Mutating a minibinder against PilZ

The target is the pilus assembly protein PilZ from Sphingobium indicum.

Target sequence: MRHPAQFRTSTLKEPVMLVDLSSAGCRIETTGIHLAEGQRVVVRPQGFEGLCATVIWSDYGAAGLAFETPLYQPLVDHLCRLSNIAAEMTEIAA

Starting binder sequence: GFSFAEMLARHLAIFTAAVEKLFKKLDDEEAEELLRKMKEYAKEMIEAIRRMEEAESEEEERKAEEEFEAFFDKYYSAAARLAEKLRKAKS

The two are predicted to dock like this:
């Protein structure tokens, strides 16, 4: 699953790609920002309010986040199903 | 407040609009009907989410979740049929 999002810290705000979404957390792909383990951050999926999370690990170009409040699992499942059909339709229309 | 179900319902509305654009120049009555139904199903999902958030009992919450899932399945099925129609139009 890949979904555009806005990433925020106290000092920084940038677009990221939200990937590997689960009820407990996600992975983001960034443009090479460095984050500290344990740092509190906000991931805001396009069009909605932010998800409060804590950095579990960070690499240049990616980070693993744990949500402070677990996601509703059917939401995760539905986002994945819609992402698949959206990709198919986009390819067909190309 | 944050609501994951409302986030999904909003993304469904955005997805419906994008699909509608793909069929805008095709004079296809069935596609127009499917798109109209998708808009209806998205509305019903949003209403079900609202009832789930306002539920005062586990039974009310469970019924709202079942309704949400039922309308999502209908929405998804309509989108899948539109994908099939688009595939045929391109062949």
């Amino acid at each position: 699953m890949r979904h555009p999002a806005q990433f925020r810290t106290s000092t920084l705000k940038e677009p990221v790609m939200l990937v590997d979404l689960s009820s407990a957390g996600c992975r983001i792909e960034t443009t090479g920002i460095h984050l500290a383990e344990g740092q509190r951050v906000v991931v805001r999926p396009q069009g909605f309010e932010g998800l409060c999370a804590t950095v579990i690990w960070s690499d240049y170009g990616a980070a693993g986040l744990a949500f402070e409040t677990p996601l509703y699992q059917p939401l995760v499942d539905h986002l994945c199903r819609l992402s698949n059909i959206a990709a198919e339709m986009t390819e067909i229309a190309a | 407040g944050f609501s994951f179900a409302e986030m999904l319902a909003r993304h469904l509305a955005i997805f419906t609009a994008a699909v509608e654009k793909l069929f805008k120049k095709l004079d296809d009555e069935e596609a127009e009907e499917l798109l109209r139904k998708m808009k209806e199903y998205a509305k019903e999902m949003i209403e079900a989410i609202r009832r789930m958030e306002e539920a005062e009992s586990e039974e009310e919450e469970r019924k709202a979740e079942e309704e949400f899932e039922a309308f999502f399945d209908k929405y998804y099925s309509a989108a899948a049929r539109l994908a099939e129609k688009l595939r045929k139009a391109k062949s």

Nothing here is measured experimentally; all structures and effects on binding are computational predictions.

1. If the binder's Y76Q/K90R variant were built, would it bind the target better than the starting design? Probably not; it is predicted to fall short. Both sites lie in binder helix 3, where Y76 rests against target R81 and I85, and K90 against target I92 and A93. The variant cannot be placed reliably, so its contacts are unknown, though losing the aromatic ring may matter. The starting design remains the current lead.

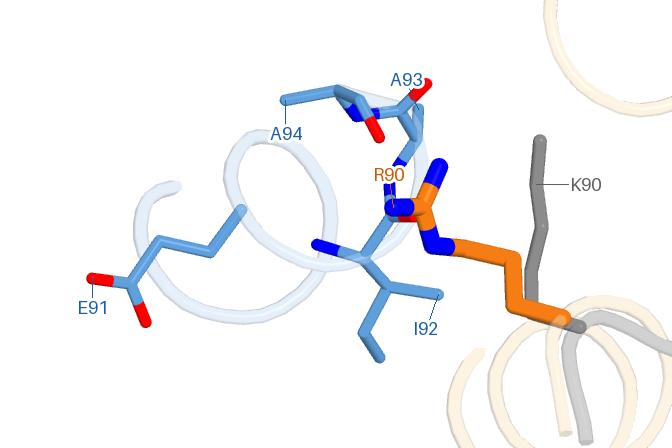
K90R near target E91, I92, A93 and A94, with the variant laid onto the earlier pose, the old side chain gray, the new one orange and target residues blue. In every panel, a dashed line is a polar contact in that particular model; the description keeps to bonds found in a majority of the models.

2. Is E61K/F72Y/A80S expected to raise or lower affinity? Neither, by prediction. In binder helix 3, F72 lies against target H78, R81 and L82. Tyrosine gives up R81 but hydrogen-bonds to the H78 backbone, possibly an even trade. Position 61 makes no lasting contact, and position 80 only grazes target I85, before and after. The current lead is unchanged.

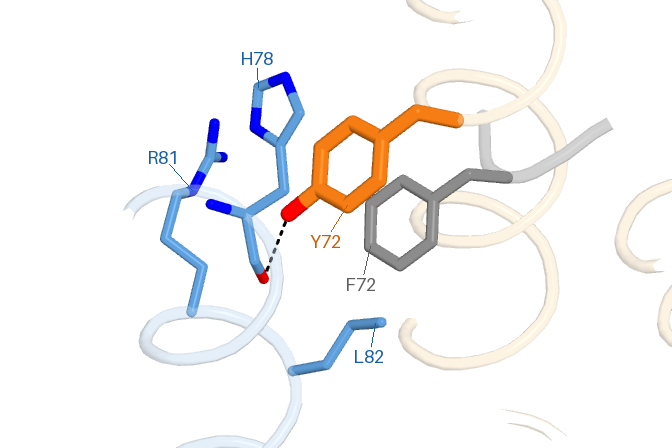
F72Y beside target H78, R81 and L82.

3. What would I14M/A83K do to complex formation? It is predicted to favour it. In binder helix 3, A83 touches only target M89. Lysine stretches along target I85, M89 and I92 and takes over the salt bridge to target E88 from binder R87; its long carbon chain and charged tip plausibly suit this mixed surface. In helix 1, M14 reaches target loop residue G47, where isoleucine had no steady partner. Both mutations enter the current lead.

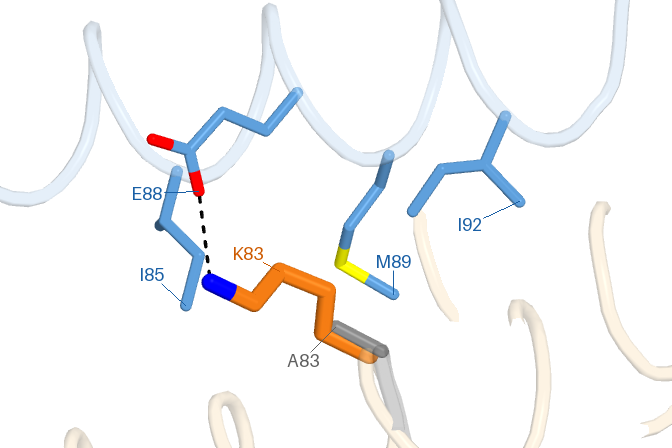
A83K with target I85, E88, M89 and I92.

4. Is F23D/L86I beneficial, detrimental or neutral? Detrimental, according to the model. In binder helix 3, L86 covers target M89 and I92, whereas isoleucine keeps only I92. In helix 1, F23 brushes M89 and aspartate makes no steady contact. Thinner nonpolar cover around that methionine may be the cost, although binder F15 now touches it. Neither mutation is kept.

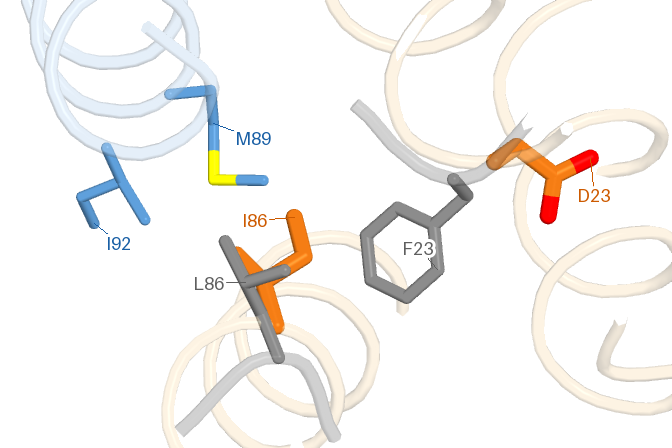
L86I and F23D near target M89 and I92, with the old binder laid onto the new pose.

5. Would F4L/L22D/F72M outperform the current lead? Probably not; predicted binding falls far short. In the lead, binder F4 meets target L71, L22 meets target M89, and F72 meets target H78, R81 and L82. No trustworthy pose emerges for the variant. A carboxylate beside nonpolar M89 is one plausible problem, but the three effects cannot be separated, and all three mutations are dropped.

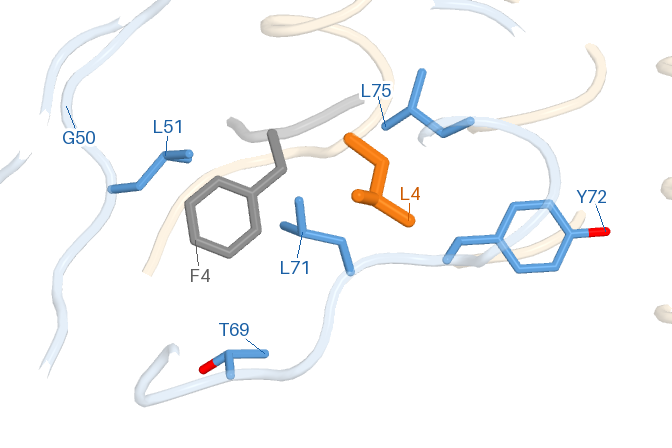
F4L among target G50, L51, T69, L71, Y72 and L75.

6. Should H11A/F72A/Y76M enhance or reduce affinity? It is expected to enhance it. In binder helix 3, A72 retains only target H78, while flexible M76 adds target H78 and L82 to tyrosine's partners, R81 and I85. Shrinking one side chain may let its neighbour settle against the target helix. Binder D73 also gains a salt bridge to R81. In helix 1, A11 touches target F48, where histidine touched L79. This becomes the current lead.

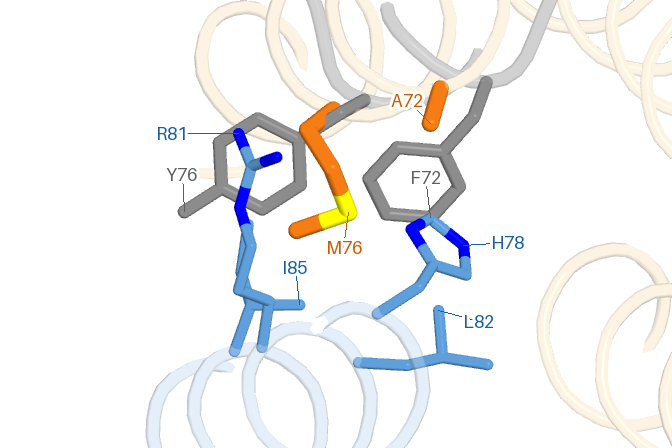
Y76M and F72A facing target H78, R81, L82 and I85.

7. How would F4Q/K90F affect formation of the complex? The prediction is that it favours it. Early in binder helix 1, Q4 keeps phenylalanine's contacts with target L71, Y72 and L75 and adds hydrogen bonds to the backbone of target P70 and Y72. An amide suits a loop with exposed backbone groups. F90 still touches target A93 but loses lysine's hydrogen bond there and its contact with I92, so Q4 is the likelier contributor. Both are carried forward.

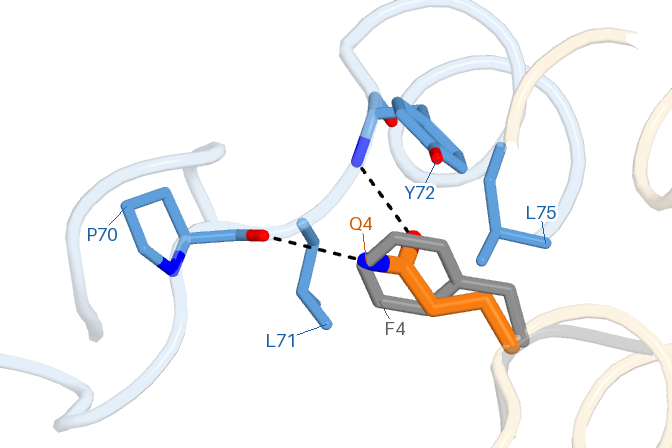
F4Q beside target P70, L71, Y72 and L75.

8. Does Q4L/A72Q/M76E count as beneficial, detrimental or neutral? It is predicted to be strongly detrimental. Binder L4 cannot make glutamine's hydrogen bonds and touches only target L75. Q72 adds a hydrogen bond to the target P74 backbone. E76 hydrogen-bonds to target H78 and forms a salt bridge with R81, but lets go of I85. The new polar contacts apparently do not repay the losses, and the current lead stands.

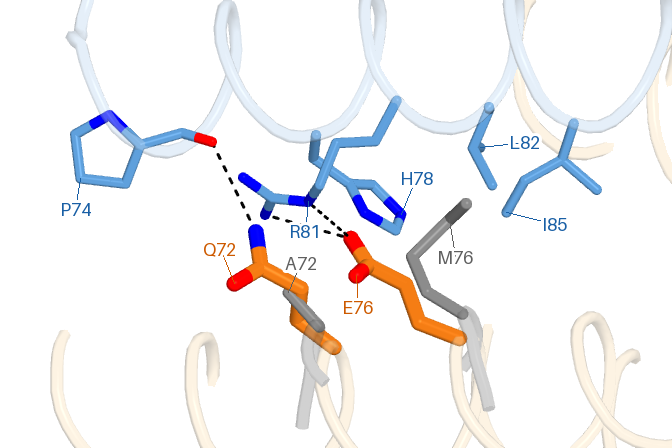
M76E and A72Q with target P74, H78, R81, L82 and I85.

9. Once built, would L22F/M45Y/F68L beat the current lead? Probably not; it is expected to bind much more weakly. In binder helix 3, F68 spans target P74, L75 and H78, while leucine touches only target Y72. In helix 2, Y45 adds a hydrogen bond to methionine's contact with H78. F22 reaches target M89, T90 and A93, where leucine skimmed A93. Losing the ring at 68 may outweigh these gains. The variant is set aside.

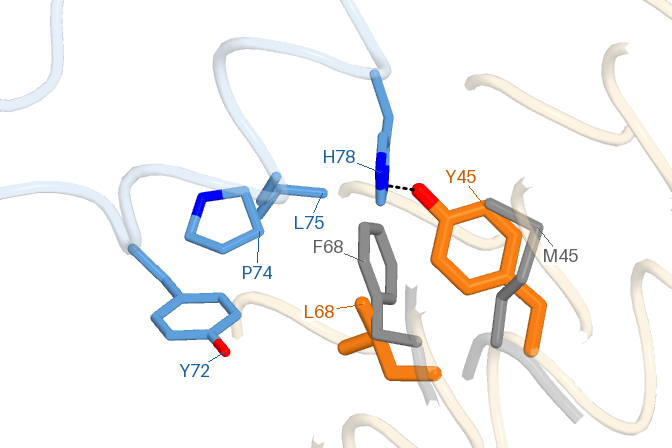
F68L and M45Y near target Y72, P74, L75 and H78.

10. Is F2M/E53D/Y75P likely to strengthen or weaken binding? It is expected to do neither. In the binder's opening loop, M2 trades target L51 and L71 for F48 and E49, with a backbone hydrogen bond to E49. In helix 2, the shorter D53 loses target Y72. P75 presses on target H78, which tyrosine only grazed, though proline usually strains a helix. Gains and losses may cancel, and the current lead stays.

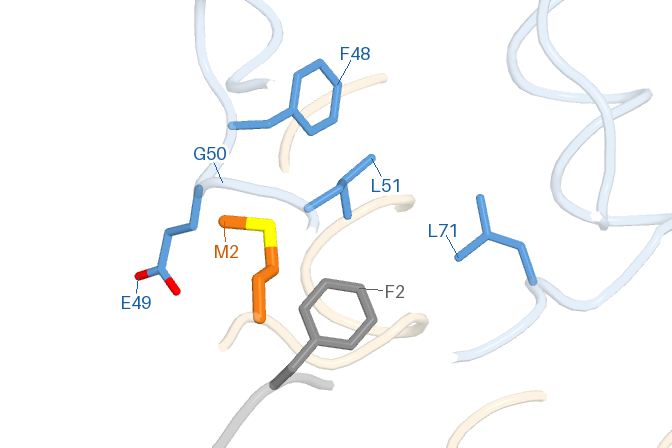
F2M among target F48, E49, G50, L51 and L71.

11. What effect would R10Q/A18M/I49M have on complex formation? The model favours the complex more. In binder helix 1, uncharged Q10 settles on target F48, which arginine only brushed, and M18 reaches target A86, which alanine did not. In helix 2, M49 adds target L75 to isoleucine's contact with Y72. Each plausibly improves nonpolar packing, and all three join the current lead.

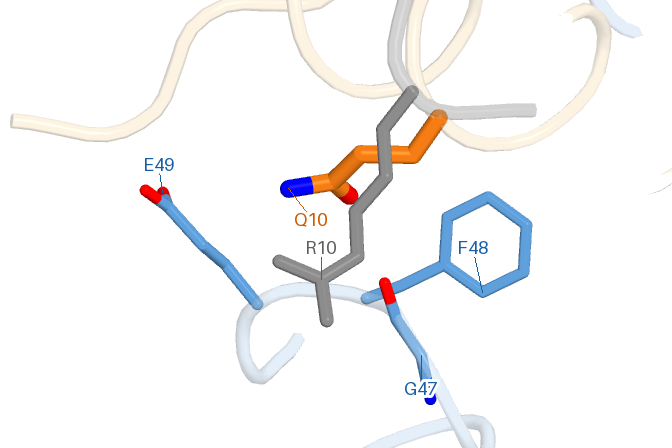
R10Q beside target G47, F48 and E49.

12. Would L8A/Q10R/M76Y/A80S be beneficial, detrimental or neutral? Highly detrimental, the prediction says. Binder R10 leaves target F48 and lies near target R44, where the like charges may repel. A8 largely loses leucine's contact with target L75, and S80, like alanine, only grazes target I85. Y76 adds hydrogen bonds to target H78 and contact with L82, so its contacts do not explain the drop. None is kept.

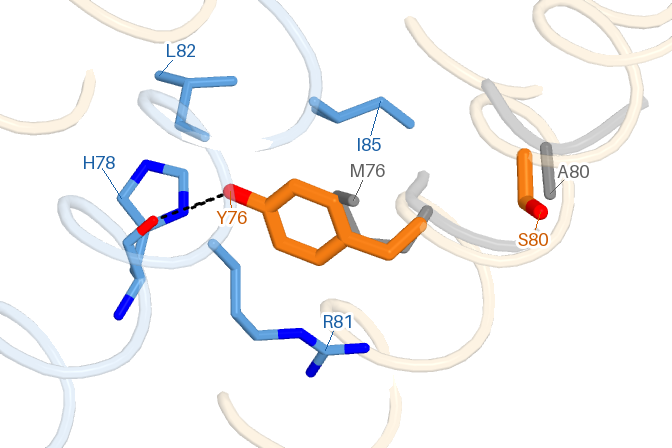
M76Y and A80S facing target H78, R81, L82 and I85.

13. If made, would M52W/D73T/A79F bind better than the current lead? Probably not; it is predicted to be far weaker. Binder T73 loses aspartate's salt bridge to target R81. W52 touches target Y72, as methionine did. F79 presses on target I85 and M89, which alanine skimmed, but binder helix 1 loses contacts with target L82, A86 and M89. The added bulk may wedge that helix away. The current lead is retained.

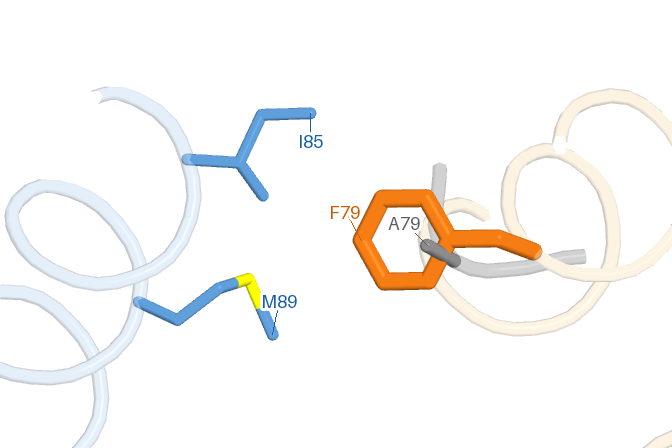
A79F against target I85 and M89.

14. Is Q4E/A11S/E53F expected to enhance or reduce affinity? It is expected to reduce it sharply. Binder E4 resembles glutamine in shape but lacks its hydrogen-bond donor, and both bonds to the backbone of target P70 and Y72 disappear. S11 still touches target F48, and F53 still touches Y72. As with Q4L, the missing amide is a reasonable suspect, though not an isolated one. The variant is dropped.

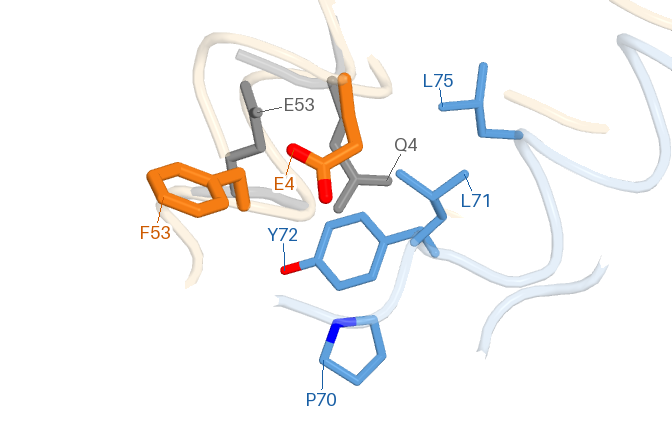
Q4E and E53F with target P70, L71, Y72 and L75.

15. How would complex formation respond to L8A/L12N/L22M/E69N? It is predicted to be favoured. In binder helix 1, N12 exchanges leucine's contact with target L82 for a hydrogen bond to target H78, a natural partner for an amide. M22 keeps target M89, and position 69 still only grazes target P74. A8 again loosens contact with target L75, so L8A can be tolerated, at least in this company. All four enter the current lead.

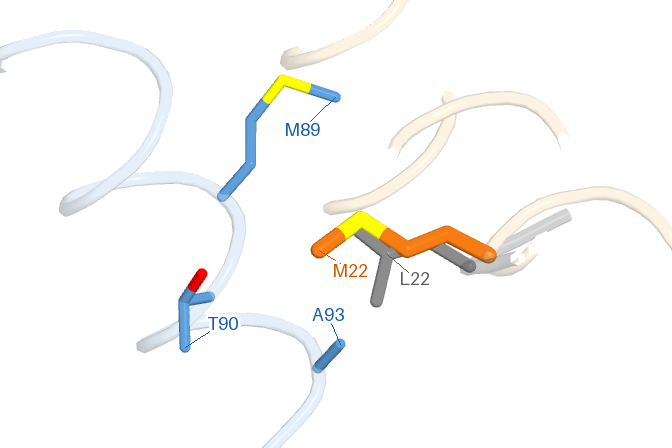
L22M near target M89, T90 and A93.

16. Is F2Y/A11L/E65H/A72M best called beneficial, detrimental or neutral? Detrimental, as modelled. Binder L11 adds target H78, L79 and L82 to alanine's contact with F48, but binder M7 loses L79, and Q10 and M14 lose F48, which suggests crowding. Y2 leaves target L51 and L71 for E49, hydrogen-bonding to its backbone. H65 keeps target P74, and M72 firms up contact with H78. The current lead stays.

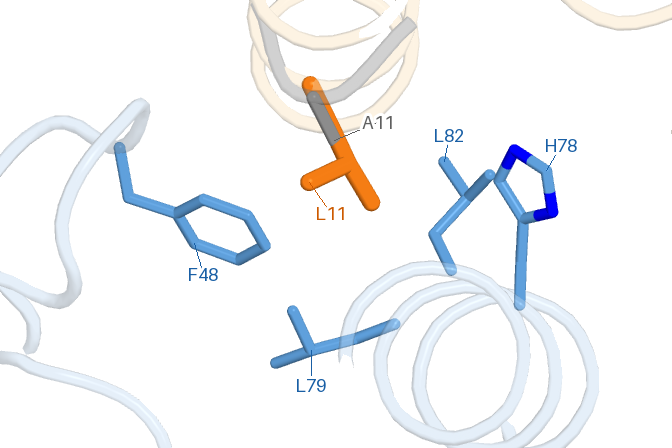
A11L among target F48, H78, L79 and L82.

The best design overall is variant 15, which accumulates the mutations of variants 3, 6, 7 and 11 as well. It has a confidently modelled interface and is predicted to bind far better than the starting design.

Final binder sequence: GFSQAEMAAQANAMFTAMVEKMFKKLDDEEAEELLRKMKEYAKEMIEAMRRMEEAESEEEERKAEEEFNAFADKYMSAAARLKEKLRKAFS

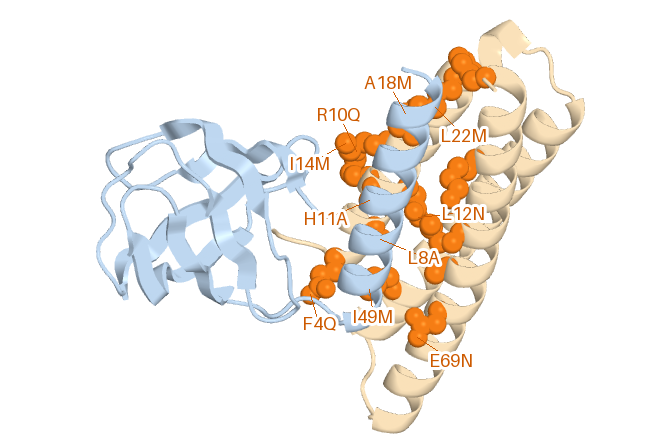
The whole final complex, with the target pale blue, the binder pale orange and side chains that differ from the start shown as orange spheres.

The predictions favour broad nonpolar cover of the target helix from P74 to A93, although every mutation was tested alongside others, so individual preferences are inferences. On the binder, aromatic F15 and F68, flexible methionines at 18, 22, 45, 49 and 76, and L86 supply much of that cover. Binder M7, Q10, A11 and M14 gather around target F48, while M49, M52 and E53 meet target Y72.

They also favour a few well-placed polar side chains on the binder: an amide at 4 for the backbone of target P70 and Y72, another at 12 for target H78, an acid at 73 for target R81, and lysine at 83 for target E88. Alanine at 11, 72 and 79 appears to leave room for neighbouring residues to pack.

The predictions argue against replacing binder Q4 with leucine or glutamate, shrinking F68, putting aspartate beside target M89, restoring arginine at 10 near target R44, and adding bulk at 11 or 79. An extra contact at the mutated site is a poor guide when the rest of the interface loosens.